# Exploring a minibinder's interface by substitution

The target is a putative FAD-dependent pyridine nucleotide-disulphide oxidoreductase from Novosphingobium.

Target sequence: MIPCDAVIVGVGIVPATSLARDAGIGVNNGIIVDRRCQTSNPAVFAAGDVAEQDGFFGGRFRQETYQNAADQAQAAALAMLGQEVSYCKPMWYWSDQFDLNIQFCGQIPVDAEVAIRGEMDSNAFVAFFLAGQAIEGVLTVNRAPDMGVGKRLVERRARASAASLADAGVSLRDLLKQAS

Starting binder: HIDLAELLEDGEPLLIIQFGDYLFILRSEDGEIRLIYAPNPDDDDDSVDDAAADALFRAAGGYIIRVS

The predicted pose of the binder on its target:
């Protein structure tokens, strides 16, 4: 029973949802926050693994990634200081496996059309996932520099054809500049 | 041990951050943000656990500091 129990008494294993609930703050699958990271108590903000937030593609969800915890905490701090903030970002995460840096931002829609930029055989490519012409996901394999533009394409809900995205001669930054 | 209602008596905003097993509480004071709670098994006073604070900074990439 106990190896964990004895350690736990003061270790900060107090679940944040209990603290919030005991203070009358709205909780469901986490502490409920709006896009200012603000809870049902206007003086209380929440961020990270404990926060239940608006999903970028709809619905409510908790995101347990390092990048969400860092970005959401910054947004919450700015909001707490009275700055104008609206935090609702697509998921972004990465993994280094063997010799591959793999990053993903967004989602893979149902029946996604896929555009490959580069050659998959080379272990260095970008894949875009489209719902119609809406860019909803981007995967980079050993192409980390392209994720910067790729994330912005997803965040701005940019539109492009699969042919344009697959054509290395088409600038991703130019696609980002186009009004959608 | 922690009573959010007590911490809120002065109306100063609080921010609760959780990442993995780490829980932090920050407070806004005069336009600055101060870490006021971090997990520490040996600490029952007002001091901040340096190891937990470093974990928060590494996890946040220093973003919280830039706000202050």
């Amino acid at each position: 029973m106990i190896p964990c129990d004895a350690v736990i008494v003061g270790v900060g294993i107090v679940p944040a949802t209990s603290l919030a609930r005991d203070a009358g703050i709205g909780v469901n699958n986490g502490i409920i926050v709006d896009r200012r990271c603000q809870t049902s108590n206007p003086a209380v903000f929440a961020a990270g693994d404990v926060a239940e937030q608006d999903g970028f593609f709809g619905g409510r969800f908790r995101q347990e990634t390092y990048q969400n915890a860092a970005d959401q905490a910054q947004a919450a701090a700015l909001a707490m200081l009275g700055q104008e903030v609206s935090y609702c970002k697509p998921m972004w995460y990465w993994s280094d496996q063997f010799d591959l840096n793999i990053q993903f931002c967004g989602q893979i829609p149902v029946d996604a059309e896929v555009a490959i930029r580069g050659e998959m055989d080379s272990n260095a490519f970008v894949a875009f996932f489209l719902a119609g012409q809406a860019i909803e996901g981007v995967l980079t394999v050993n192409r980390a520099p392209d994720m910067g533009v790729g994330k912005r394409l997803v965040e701005r809900r940019a539109r492009a054809s699969a042919a344009s995205l697959a054509d290395a001669g088409v600038s991703l930054r130019d696609l980002l500049k186009q009004a959608s | 041990h922690i009573d959010l209602a007590e911490l809120l008596e002065d109306g100063e905003p609080l921010l609760i951050i959780q990442f993995g097993d780490y829980l932090f509480i920050l407070r806004s004071e005069d336009g600055e943000i101060r870490l006021i709670y971090a997990p520490n098994p040996d600490d029952d006073d007002d001091s901040v656990d340096d190891a937990a604070a470093d974990a928060l900074f590494r996890a946040a990439g220093g973003y919280i500091i830039r706000v202050s």

All structures and substitution effects here come from computational prediction, not measurement.

## 1. Positions 18 and 60

Changing the binder's glutamine 18 to phenylalanine and alanine 60 to glycine is predicted to weaken binding sharply. Gln18 pairs its backbone with target Ala47 and Asp49 and rests against Val50, while Ala60 has no stable contact. The variant cannot be placed reliably, so neither substitution can be singled out. The starting design remains the reference, on which each step builds until a variant outperforms it.

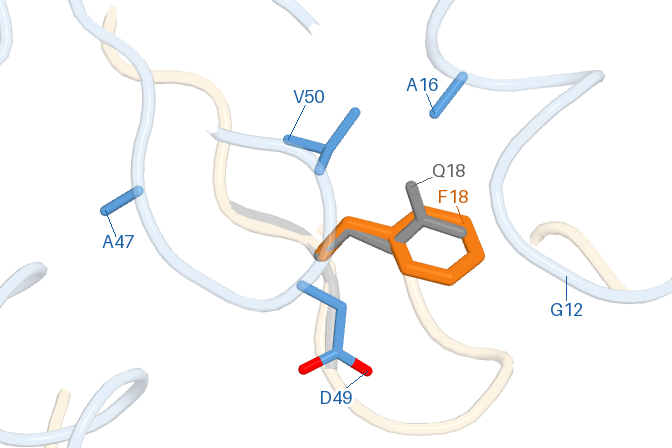
Glutamine 18 to phenylalanine, with the old side chain gray, the new one orange and target residues, including Ala47, Asp49 and Val50, blue. The close-ups each come from a single predicted structure, whose polar contacts are dashed; the text goes by what most predictions agree on, which may be fewer bonds.

## 2. Position 63

Tyrosine 63 to valine scores about level with the reference and is not kept. The contact with target Gln74 disappears, the binder shifts, and its Ile16 leaves target Val44. The ring seems dispensable in this background.

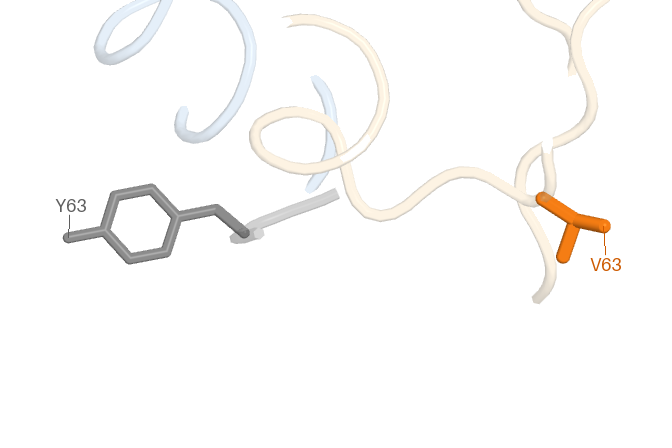
Tyrosine 63 to valine, with the old binder laid onto the new pose and no target residue close enough to draw.

## 3. Position 33

Isoleucine 33 to tryptophan scores far below the reference. Both side chains meet target Ala77, Met80 and Leu81, but the binder moves and its Ser28 loses Met80. The larger ring may fit this hydrophobic patch only by displacing its surroundings.

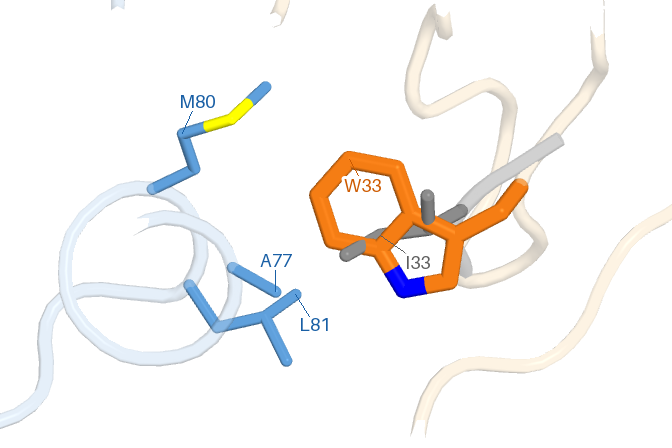
Isoleucine 33 to tryptophan, beside target Ala77, Met80 and Leu81.

## 4. Positions 4 and 40

Leucine 4 to alanine, with asparagine 40 to histidine, underperforms in silico. Leu4, in the binder's first helix, spans target Leu19 and Ala23, whereas alanine reaches only Leu19. Binder Leu8 and Ile16 also lose target Val44. Loop position 40 has no lasting contact either way, making reduced hydrophobic packing the likelier cause.

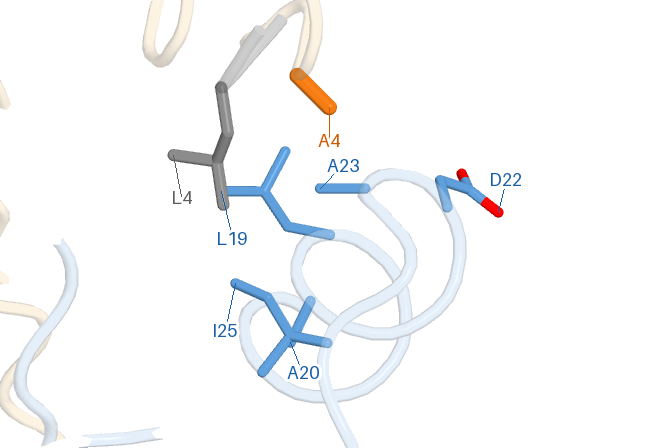
Leucine 4 to alanine, near target Leu19 and Ala23.

## 5. Position 33

Isoleucine 33 to methionine leaves predicted binding essentially unchanged, and isoleucine stays. Methionine retains target Met80 and Leu81 but not Ala77, and binder Pro13 and Ser28 lose Met80. A flexible hydrophobic chain may adapt here more easily than rigid tryptophan.

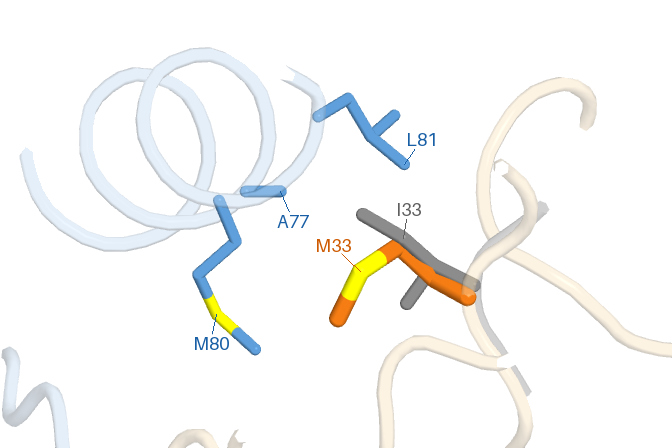
Isoleucine 33 to methionine, with target Ala77, Met80 and Leu81.

## 6. Positions 15 and 32

Together, leucine 15 to tyrosine and glutamate 32 to arginine score far below the reference. Leu15, on the binder's first strand, nestles among target Phe45, Ala46, Ala76, Ala77 and Met80, while binder Glu32 only grazes target Leu81. No dependable arrangement emerges for the variant. Tyrosine's bulk and hydroxyl plausibly suit the nonpolar pocket poorly, though arginine may contribute.

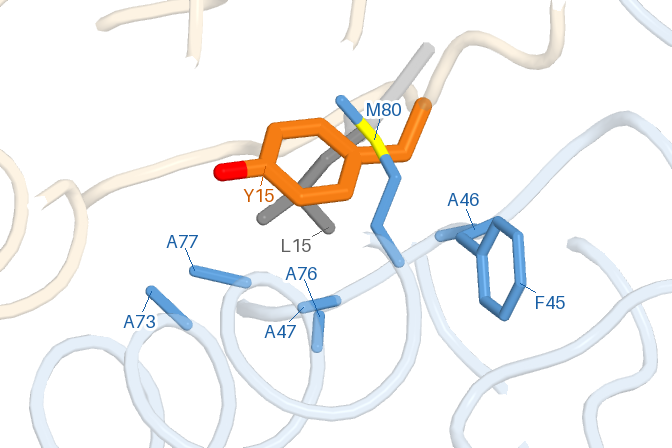
Leucine 15 to tyrosine, among target Phe45, Ala76, Ala77 and Met80.

## 7. Positions 14 and 60

Leucine 14 to glutamate plus alanine 60 to valine is predicted to weaken binding greatly. Leu14 forms backbone hydrogen bonds with target Ala43 and Phe45, and binder Ala60 has no regular partner. The variant's placement is uncertain. A charge might disturb the strand pairing, but its effect cannot be separated from valine's.

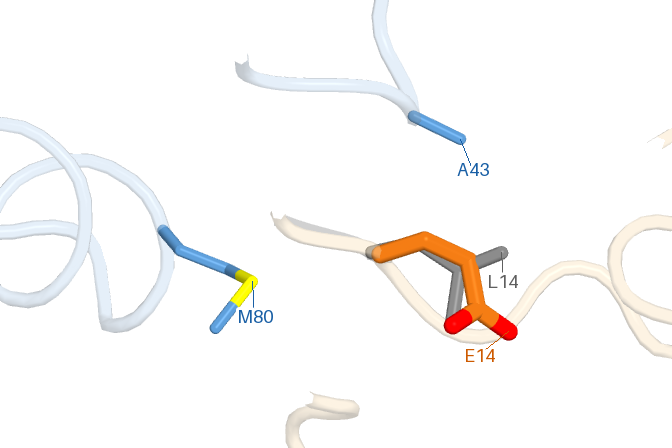
Leucine 14 to glutamate, near target Ala43 and Met80.

## 8. Position 15

On its own, leucine 15 to glutamate underperforms heavily in silico. Leucine's fit between target Phe45 and the helix bearing Met80 gives way to an unresolved binding mode. Burying a carboxylate without a polar partner is costly, which probably explains the result.

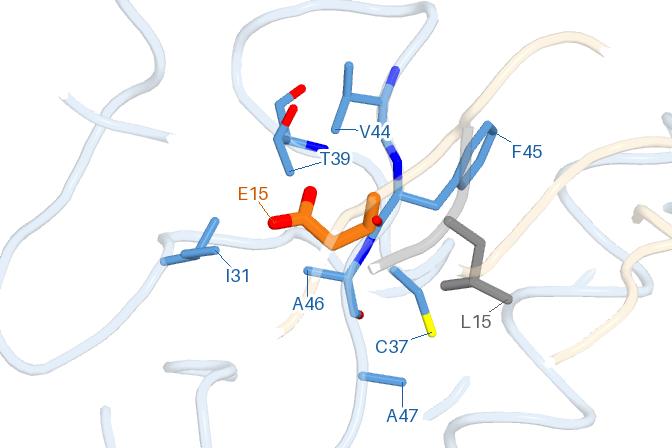
Leucine 15 to glutamate, laid onto the earlier pose, with target Val44, Phe45, Ala46 and Ala47.

## 9. Positions 4 and 18

Combining leucine 4 to tyrosine with glutamine 18 to leucine scores far below the reference. The original residues touch target Leu19 and Ala23, and Ala47, Asp49 and Val50, respectively. Their replacements have no trustworthy contacts to compare. As in step 1, a hydrophobic residue at 18 accompanies a large drop, but a second substitution clouds the cause.

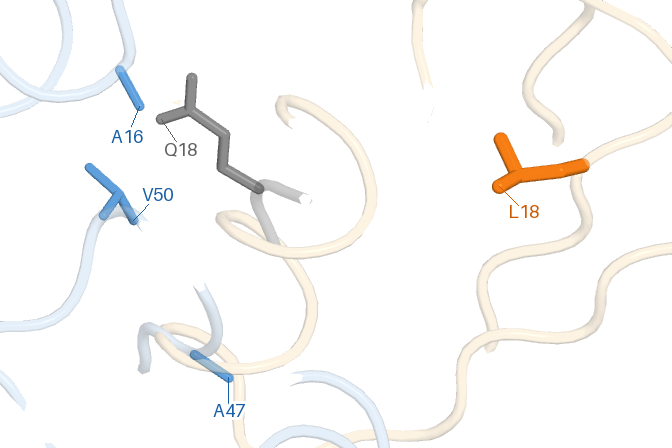
Glutamine 18 to leucine, laid onto the earlier pose, with target Ala16, Ala47 and Val50.

## 10. Positions 16 and 59

Predicted binding weakens steeply with isoleucine 16 to arginine and alanine 59 to glycine. Ile16 lies against target Val44 and pairs with the backbone of Phe45 and Ala47, while binder Ala59 merely brushes target Ala70. The variant finds no convincing position. A charge on the pairing strand or a helix-loosening glycine could be responsible.

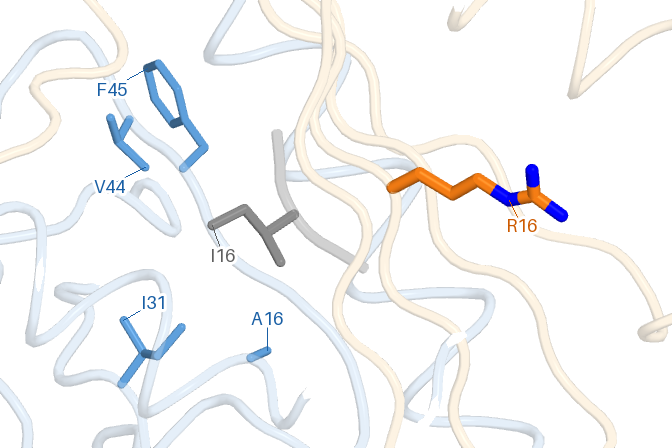
Isoleucine 16 to arginine, laid onto the earlier pose, with target Ile31, Val44 and Phe45.

## 11. Positions 32 and 59

Glutamate 32 to aspartate with alanine 59 to tyrosine outperforms the reference in silico. Asp32 gives up a marginal contact with target Leu81. Tyr59, on the binder's second helix, reaches target Tyr66, where alanine only skimmed Ala70. Aromatic packing is a plausible source of the gain, though it is not isolated. Both substitutions enter the reference.

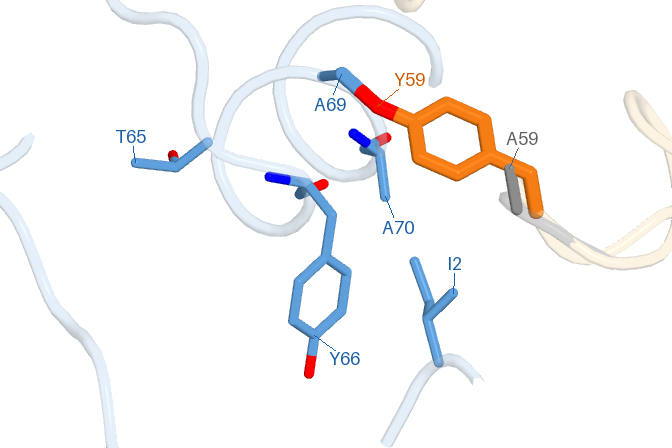
Alanine 59 to tyrosine, with the old binder laid onto the new pose, near target Tyr66 and Ala70.

## 12. Position 60

Alanine 60 to phenylalanine is predicted to strengthen binding and is carried forward. A previously idle position now covers target Ala69, Ala70 and Ala73, whose small side chains presumably leave room for a ring. Binder Tyr63 also gains target Ala70. The improvement comes even though binder Gln18 loses its contact with target Pro15 and its hydrogen bonds to the Val14 and Ala16 backbone.

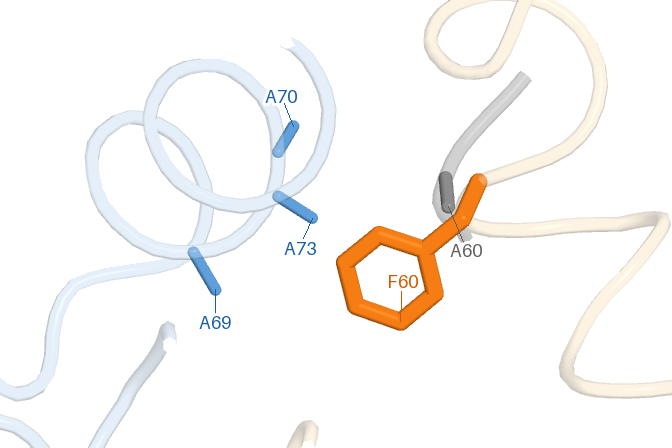
Alanine 60 to phenylalanine, beside target Ala69, Ala70 and Ala73.

## 13. Position 17

Isoleucine 17 to phenylalanine scores below the new reference. The ring keeps target Ala73 and adds Ala47, Gly48 and Ala69, and binder Pro13 and Ile16 gain contacts too. However, binder Leu15 loses target Ala77, binder Tyr63 loses target Ala70, and binder Tyr59 loses a backbone hydrogen bond with target Tyr66. The extra bulk may disturb more useful interactions than it creates.

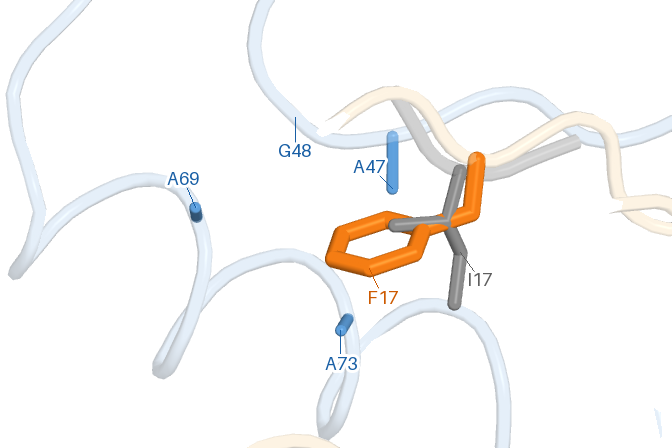
Isoleucine 17 to phenylalanine, with target Ala47, Gly48, Ala69 and Ala73.

## 14. Positions 5 and 41

Alanine 5 to lysine, paired with proline 41 to leucine, underperforms in silico. Lys5 makes fuller contact with target Ala23, and binder position 41 still has no consistent partner. The contacts do not explain the decline.

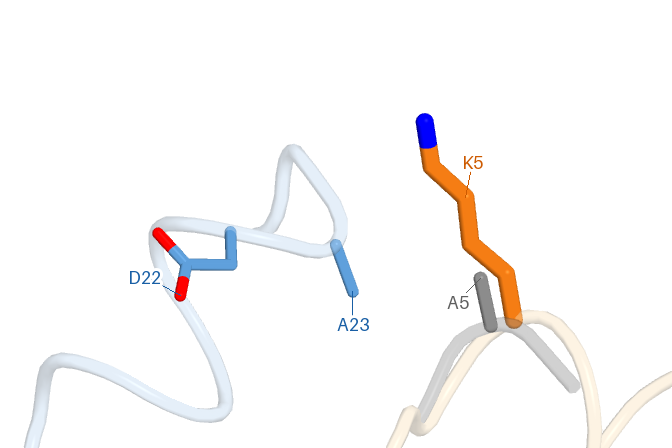
Alanine 5 to lysine, near target Asp22 and Ala23.

## 15. Positions 18 and 19

Glutamine 18 to glutamate with phenylalanine 19 to valine falls far below the reference in silico. Glu18 keeps the strand pairing and Val19 still meets target Tyr66 and Ala69, but the binder shifts and its Phe60 loses target Ala69 and Ala70. Repulsion from target Asp49, a smaller side chain at 19, or both may be at work.

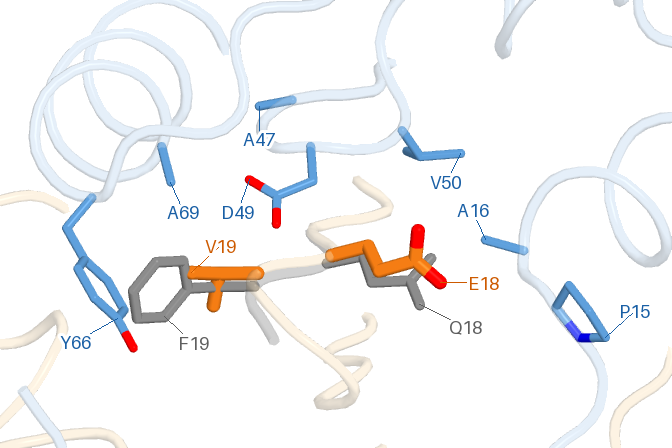
Glutamine 18 to glutamate and phenylalanine 19 to valine, with target Asp49, Val50, Tyr66 and Ala69.

## 16. Positions 18 and 59

Glutamine 18 to glutamate, now with tyrosine 59 to isoleucine, is predicted to weaken binding. Glu18 keeps its partners, while Ile59 trades target Tyr66 for Ala70 and Gln74. In the shifted binder, Arg58 takes over the Tyr66 interactions, but Phe60 loses target Ala69 and Ala70, and Tyr63 also loses the latter. Either the charge or the missing ring could drive this rearrangement.

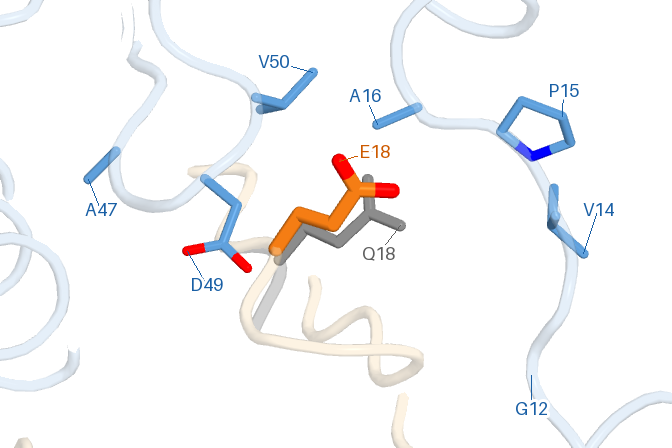
Glutamine 18 to glutamate, near target Ala47, Asp49 and Val50.

## 17. Positions 19 and 63

Phenylalanine 19 to isoleucine plus tyrosine 63 to isoleucine scores below the reference. Ile19 retains target Tyr66 and Ala69, but binder Ile63 loses target Ala70 and hardly reaches Gln74. Binder Tyr59 loses its hydrogen bond, and Phe60 again leaves target Ala69 and Ala70. The rings may support one another, although the two substitutions are not separated here.

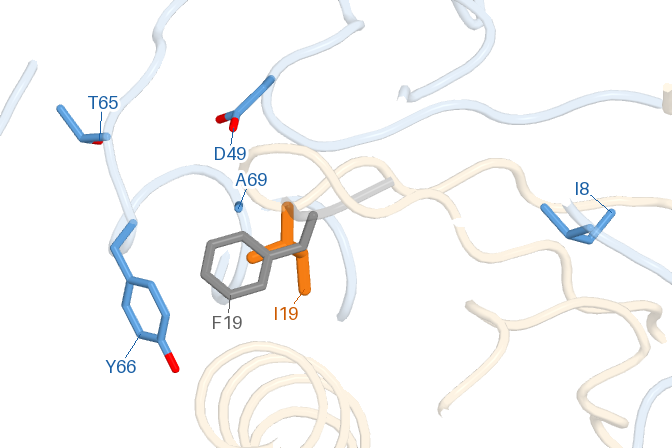
Phenylalanine 19 to isoleucine, beside target Thr65, Tyr66 and Ala69.

## What the predictions favor

The best design is the reference from step 12, which outperforms the start in silico. It carries glutamate 32 to aspartate, alanine 59 to tyrosine and alanine 60 to phenylalanine, and its interface is predicted with confidence.

Final binder: HIDLAELLEDGEPLLIIQFGDYLFILRSEDGDIRLIYAPNPDDDDDSVDDAAADALFRYFGGYIIRVS

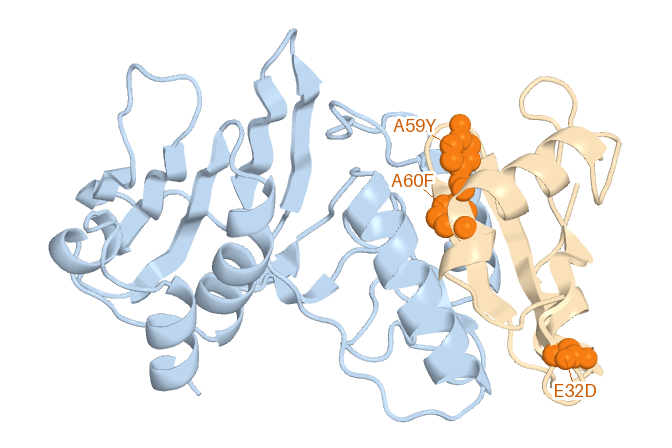
The final complex, with the target pale blue, the binder pale orange and the substituted side chains as orange spheres.

The predictions favor a binder strand whose positions 14, 16 and 18 pair with the backbone of target Ala43, Phe45, Ala47 and Asp49. Along that binder strand, they prefer aliphatic side chains at 14 to 17, especially the pocket-filling Leu15, and neutral, polar glutamine at 18. Evidence for 14, 16 and 18 comes only from paired substitutions.

Beside the strand, they favor aromatic binder residues at 19, 59, 60 and perhaps 63 against the target helix from Tyr66 to Gln74, with Phe60 the one gain isolated by a single substitution. Medium-sized hydrophobic residues suit the flanks: leucine at binder position 4, and isoleucine or methionine at 33.

The predictions argue against charges on the pairing strand, large rings at 17 or 33, and changes that pull Phe60 off the target's alanine patch. Added bulk fares best where a small residue leaves nonpolar target surface uncovered.